Fitting a minibinder to a fungal P-loop hydrolase

This site asks a binder to satisfy several kinds of chemistry at once. The target, a P-loop containing nucleoside triphosphate hydrolase protein from Agaricomycetidae, presents nonpolar side chains beside exposed loop backbone, with acidic residues and a strongly basic stretch nearby. The structures described here are computer models, and every effect on binding is predicted from them rather than measured.

Target sequence: MTLNLNHAANIYLAVTLPPASSYLQQPASLGLLHPAAAHVGQVGAMPDVQLVSVPKEEWEISEAKREEILAAFRAVGRVDVQAPKQRAKRGGDEL

The 63-residue starting binder: SNSFLSEMTIYKNLKIDRKLEEKGLKEEDLSEDIIEFIDEFDKNPEEFDDKKMKEFDKLVEKQ

Computed backbone of the complex, before any changes:
């Protein structure tokens, strides 16, 4: 099943959940962690990775708003913002 | 559409990053073959099928 993404309207976060996370059994509950966020679905065949959308209008309000949203999800897993990659970010670095 | 990142491209990127992390490889550790693979992937990720992605796994295991 392929998710249809709208990058014109949304920013997407890939949330990697630890093995003991209760969100592995109820991933849609990730959408409740912040009012601006909505659960989208599993990333491909990775059951531990869920995609979350944030409307660009919310994401672009301020740096403080972006950090507020990221902090909500970083509390439950590793967060990767889905944007065009820079090559220096690949490898066994922080994430 | 896929103007930036389709869900499948996100998935493939995460697979690449996860494989490197599992092996403890950082940018400075990567062989020229791995760097070339990643550079070609970044140019046109939608054309990398399952067989190509398995080639990556073999390159990393060989290092």
């Amino acid at each position: 099943m392929t998710l249809n993404l709208n990058h014109a309207a949304n920013i997407y976060l890939a949330v990697t959940l630890p093995p003991a996370s209760s969100y592995l059994q109820q991933p849609a509950s990730l959408g409740l962690l912040h009012p601006a966020a909505a659960h989208v679905g599993q990333v491909g065949a990775m059951p531990d990775v869920q995609l979350v959308s944030v409307p660009k209008e919310e994401w672009e309000i301020s740096e403080a708003k972006r950090e507020e949203i990221l902090a909500a999800f970083r509390a439950v897993g590793r967060v990767d913002v889905q944007a065009p990659k820079q090559r220096a970010k690949r490898g066994g670095d922080e994430l | 559409s896929n103007s930036f990142l389709s869900e499948m491209t996100i998935y493939k990127n995460l697979k690449i990053d996860r494989k490197l992390e599992e092996k403890g490889l950082k940018e400075e550790d990567l062989s020229e073959d791995i760097i070339e693979f990643i550079d070609e992937f970044d140019k046109n990720p939608e054309e990398f099928d399952d067989k190509k992605m398995k080639e990556f796994d073999k390159l990393v295991e060989k290092q």

Initially, the binder's first helix lays Y11 and L14 against target V43 and M46, while its D17, R18 and E21 form salt bridges. Its N-terminal loop lies along target H7. Each mutant is made from, and compared with, the best design so far, the incumbent.

F4→P with L5→P, in the binder's N-terminal loop, is predicted to strengthen binding. P4 keeps the contact with target H7 but gives up P84. P5 retains the backbone hydrogen bond to H7 and now rests against that residue too. Prolines restrict the backbone, so the pair may preorganize the loop. Both are carried forward.

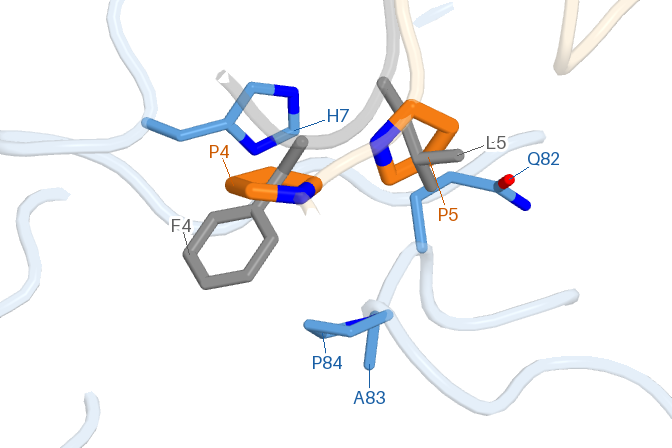
Binder F4→P and L5→P, with old side chains gray, new ones orange, and target H7, Q82, A83 and P84 blue. Each close-up shows one of several predicted models, with close polar atoms joined by dashes; the discussion ignores those that don't recur across predictions.

N2→Y with I10→R is predicted to weaken binding greatly. Binder N2 only grazes target P84, but I10 sits against target V43, L51 and Q82. The mutant cannot be placed reliably. Forcing a charge into that largely nonpolar patch is a plausible cause, although the tyrosine may contribute.

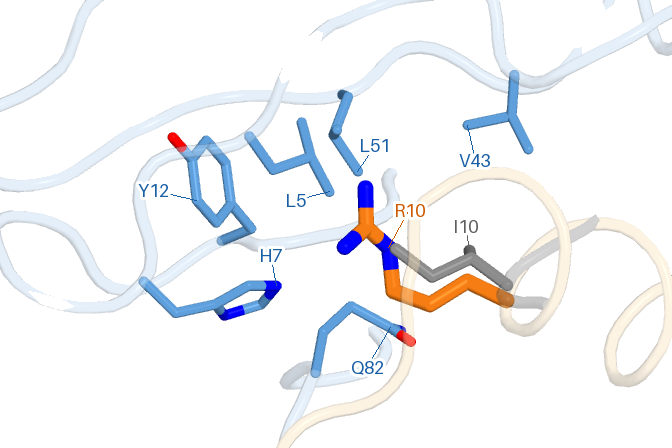
I10→R overlaid on the incumbent's pose, near target V43, L51 and Q82.

A large loss of binding is also predicted for S3→V, Y11→S and R18→Y. V3 scarcely reaches the target, and serine gives up most of Y11's packing along target residues 43 to 46. Y18 gains a hydrogen bond to target T16 and packing around it, but sacrifices the salt bridge to D48. Binder K15 also leaves target M46. The gains apparently cannot cover the losses.

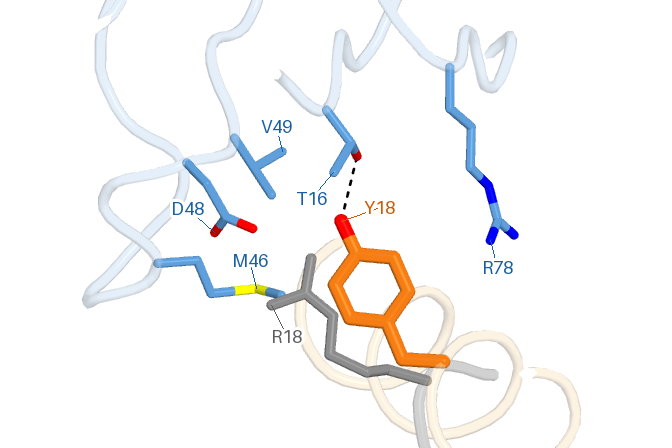
R18→Y among target T16, M46, D48, V49 and R78.

E36→D and D42→E, in the second helix, leave predicted binding essentially unchanged, so the incumbent stays. Position 36 has no stable contact either way. E42 merely brushes target R87 where D42 forms a salt bridge, suggesting that this pairing contributes little at this stage.

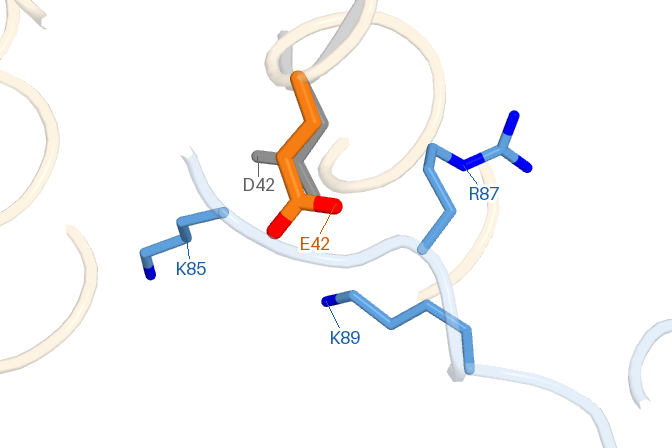
D42→E beside target K85, R87 and K89.

Pairing E7→A with D42→E makes no appreciable difference to predicted binding, and neither is kept. Alanine loses E7's hydrogen bonds to the backbone of target L3 and G44 but nestles against target L3 and L5, so nonpolar contact may compensate. This time E42 preserves the bridge to target R87.

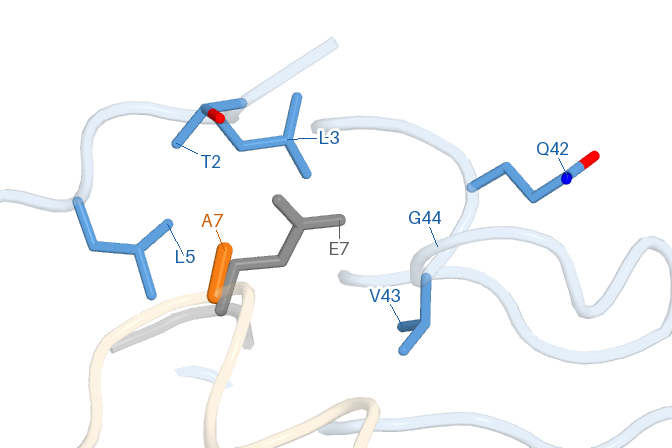
E7→A near target T2, L3, L5 and G44.

With K15→Q and I35→V, binding is again predicted to stay level, and the incumbent stands. Glutamine leans on target M46 as lysine does, so that contact probably needs no charge. Position 35 loses only a glancing touch on target R90.

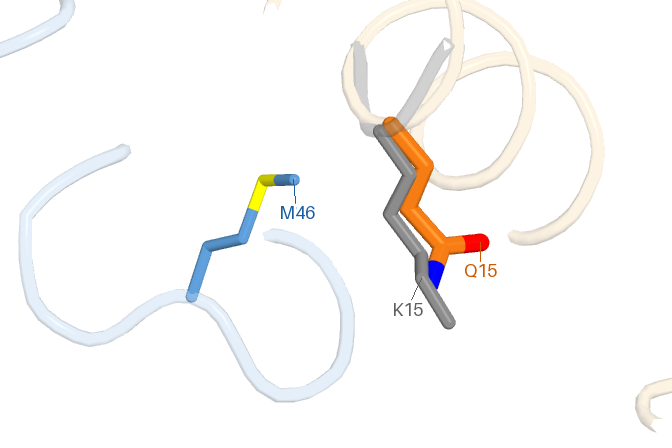
K15→Q next to target M46.

Together, S1→A, S3→Q and Y11→F are predicted to weaken binding sharply. The two loop mutations alter only marginal contacts, and phenylalanine covers the same target residues as tyrosine, V43 through M46. The binder's pose shifts, but the contacts do not explain the penalty or pin it on the missing hydroxyl.

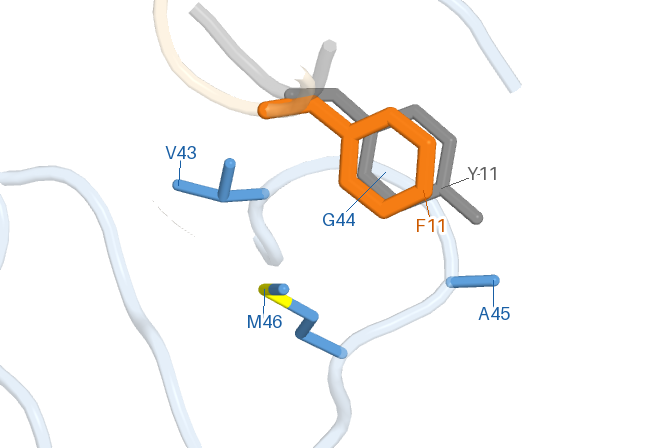
Y11→F against target V43, G44, A45 and M46.

Y11→Q with L30→A is predicted to strengthen binding, and this mutant becomes the incumbent. Glutamine trades the ring's broad packing for a hydrogen bond to the backbone of target A45, while still touching M46. An amide suits exposed backbone, and the slimmer side chain may let the helix resettle: binder L14 and I16 gain contacts with target D80 and R90 respectively, as binder R18 leaves M46. A30, in a loop, only skims target L95, though its share is not isolated.

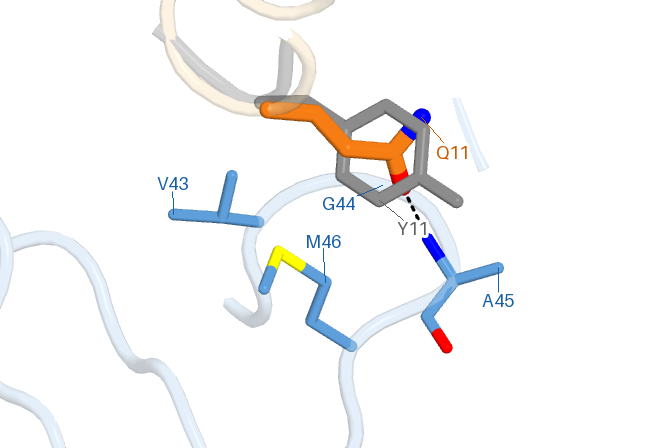
Y11→Q beside target V43, G44, A45 and M46.

The combination E27→L, D42→E and E61→K strengthens predicted binding further, and all three are kept. In the outgoing incumbent, D42 pairs with target R90 and E27 makes a backbone hydrogen bond with target E94. Now E42 contacts target Q86 and holds R87 by both a salt bridge and a hydrogen bond to its backbone. Binder L27 lies against R87, and binder D17 switches from R90 to K85 and R87. K61 stays clear of the target. Since D42→E brings no gain in two earlier mutants, this gathering around R87 probably depends on its new context.

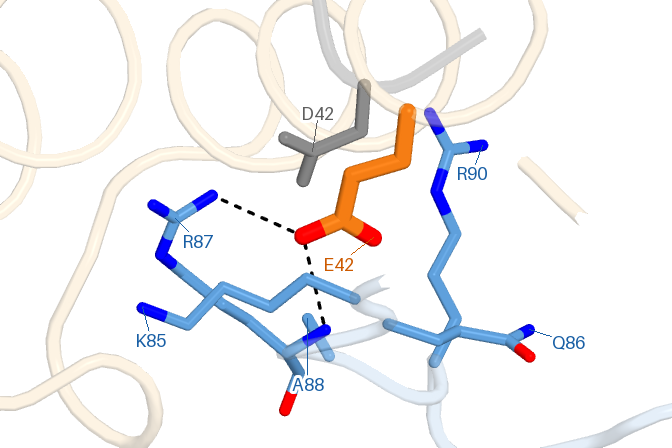
D42→E with target K85, Q86, R87 and R90.

Reverting with Q11→Y, alongside E40→D, is predicted to weaken binding. Tyrosine recovers its wider packing but loses the hydrogen bond to target A45, and binder D17 loses its bridge to target K85. Position 40 makes no lasting contact in either form, which supports, without proving, a preference for glutamine at 11.

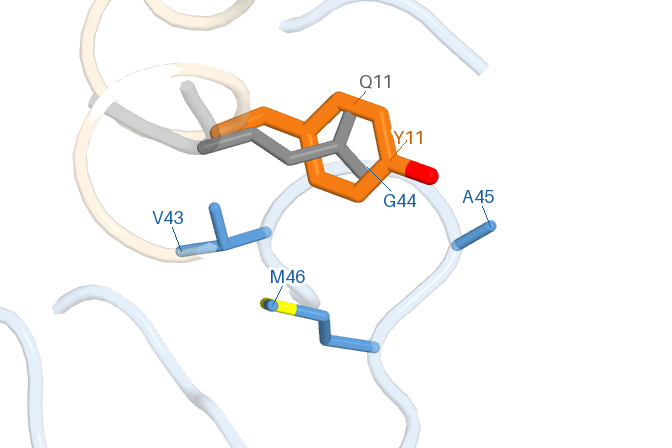
Q11→Y along target V43, G44, A45 and M46.

Weaker binding is likewise predicted for P4→D with E42→L. D4 still meets target H7, though without proline's rigidity. Leucine touches target K85 and R87 but cannot replace glutamate's polar bonds, and binder N13, D17 and L27 also lose contacts with R87. The interactions around this arginine appear to depend on one another.

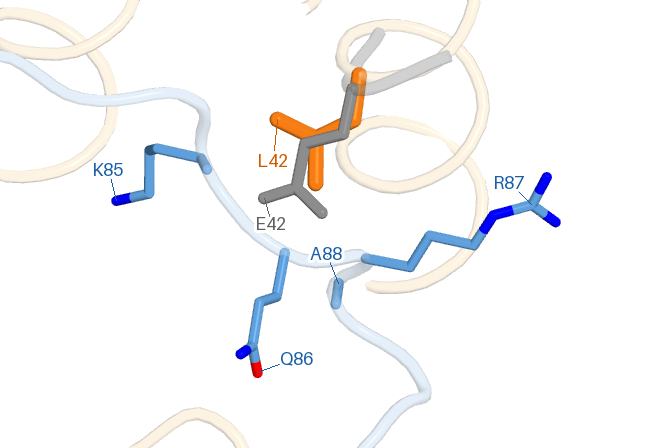
E42→L near target K85, Q86 and R87.

I38→W with E42→N is predicted to weaken binding severely. Both second-helix positions engage target R87 in the incumbent, and neither keeps a stable contact afterward. Binder D17 also loses both salt bridges. Tryptophan may be too bulky here, while asparagine lacks glutamate's reach and charge.

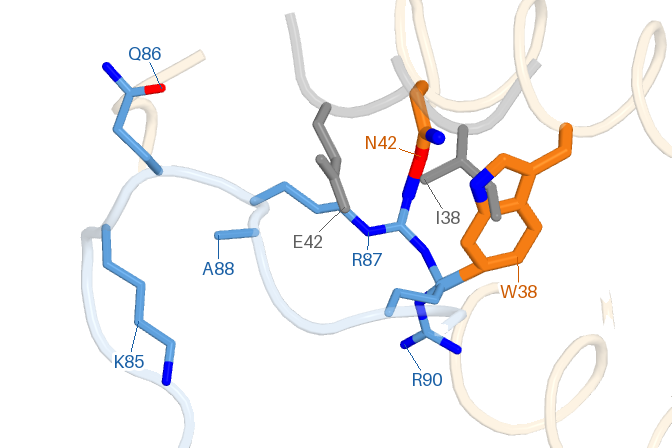
I38→W and E42→N with target K85, Q86, R87 and R90.

For N13→G with R18→M, the prediction is much weaker binding. No dependable pose emerges. In the incumbent, N13 hydrogen-bonds to target R87 and R18 pairs with target D48. Glycine removes the amide and may loosen the helix, while methionine removes the charge, so either could be responsible.

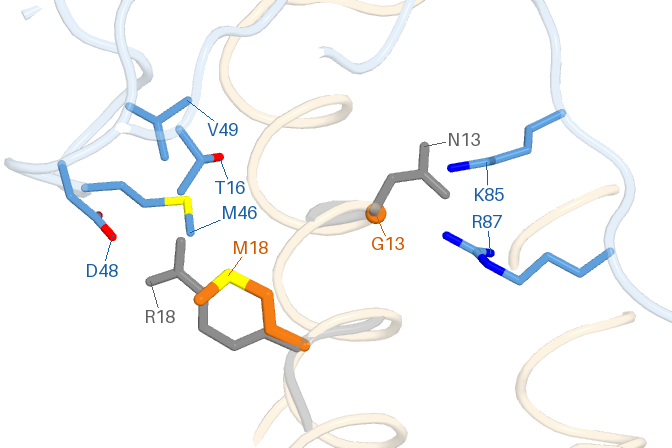
N13→G and R18→M overlaid on the incumbent's pose, near target M46, D48 and R87.

D17→L with E36→D greatly weakens predicted binding, leaving the binder's placement uncertain. Leucine removes a possible repulsion between binder D17 and target D80, but also the bridges to target K85 and R87. Because E36→D lies off the interface and is tolerated in an earlier mutant, losing those bridges is the likelier cause.

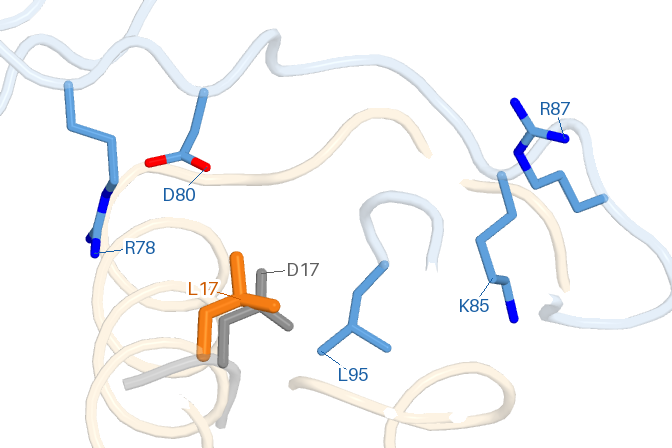
D17→L among target R78, D80, K85 and R87.

P4→L and I16→Q together are predicted to weaken binding markedly. Binder P4 rests on target H7, whereas I16 hardly reaches target R87. A more flexible N-terminal loop could be to blame, but the mutant has no trustworthy pose from which to judge.

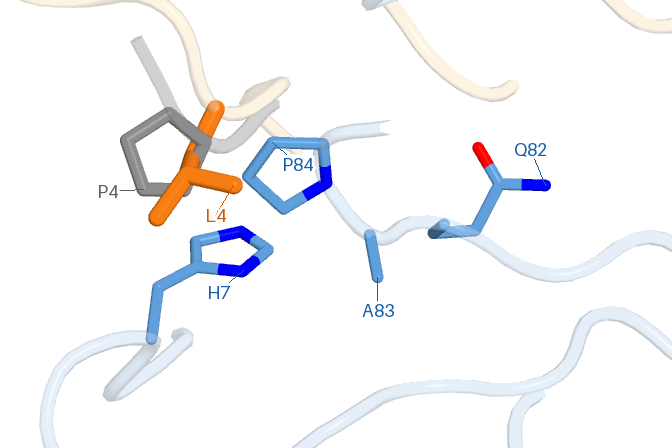
P4→L near target H7, Q82, A83 and P84.

Combining I10→V with I38→Q produces a large predicted loss of binding. Valine, one carbon smaller, keeps target V43 and Q82 but no longer reaches L51. Q38 lets go of target R87, as does binder L27. Nonpolar packing thus thins in two places, and their costs cannot be separated.

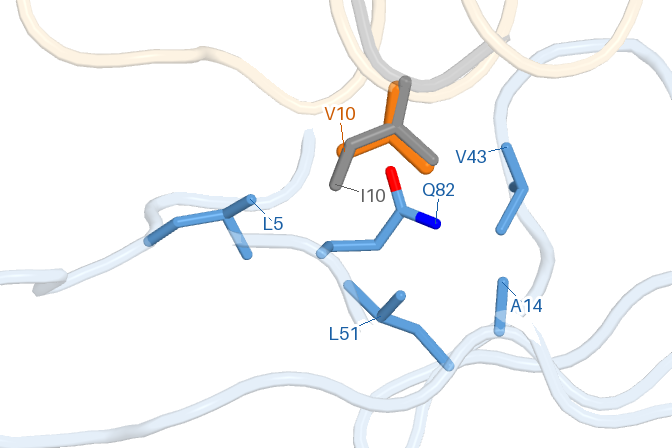
I10→V facing target V43, L51 and Q82.

P5→K with E42→Y is predicted to weaken binding substantially. Lysine loses P5's backbone hydrogen bond to target H7 and its packing against Q82 and A83, and binder P4 also comes off H7. Tyrosine rests on target K85 in place of glutamate's bonds to R87. Both the loop and the second helix seem to lose their anchorage.

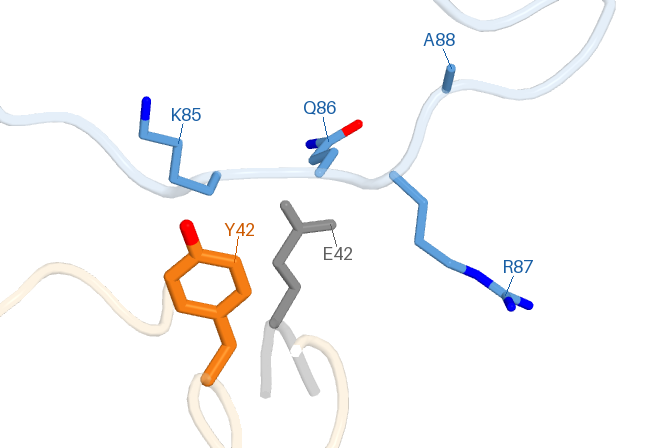
E42→Y beside target K85, Q86, R87 and A88.

The best design overall carries F4→P, L5→P, Y11→Q, E27→L, L30→A, D42→E and E61→K. It is predicted to bind far more strongly than the start, with a confidently modelled interface.

Its sequence: SNSPPSEMTIQKNLKIDRKLEEKGLKLEDASEDIIEFIDEFEKNPEEFDDKKMKEFDKLVKKQ

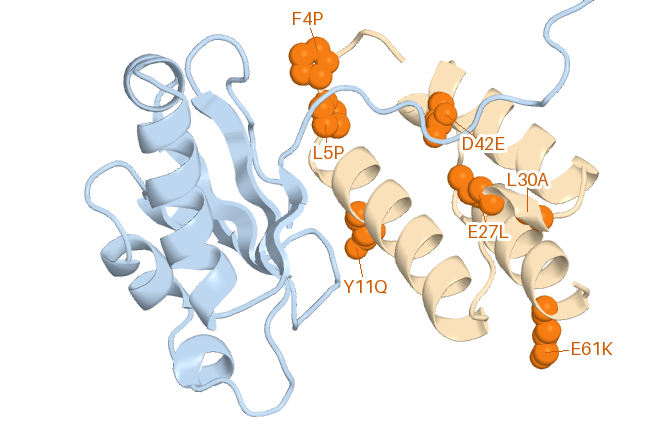
The final complex, with the target pale blue, the binder pale orange and side chains that differ from the start as orange spheres.

For this target, the predictions favor a binder with three cooperating parts. One is a stiff N-terminal loop, with prolines at 4 and 5 against target H7. Another is the first helix, with isoleucine at 10 reaching target L51, leucine at 14 over M46 and V49, and glutamine at 11 bonding to the backbone of A45. Its R18 and E21 complement target D48 and R78, although positions 14 and 21 go untested. The third is a cradle for target R87, built from acids at binder 17 and 42, an amide at 13, and aliphatic side chains at 27 and 38.

Binder positions 7, 15, 35 and 36 appear tolerant of the substitutions tried. The predictions disfavor a charged or shortened side chain at 10, replacing the prolines, and stripping the charge from 17, 18 or 42. Because every mutant carries several mutations, these preferences are firmer for the combinations than for any single residue.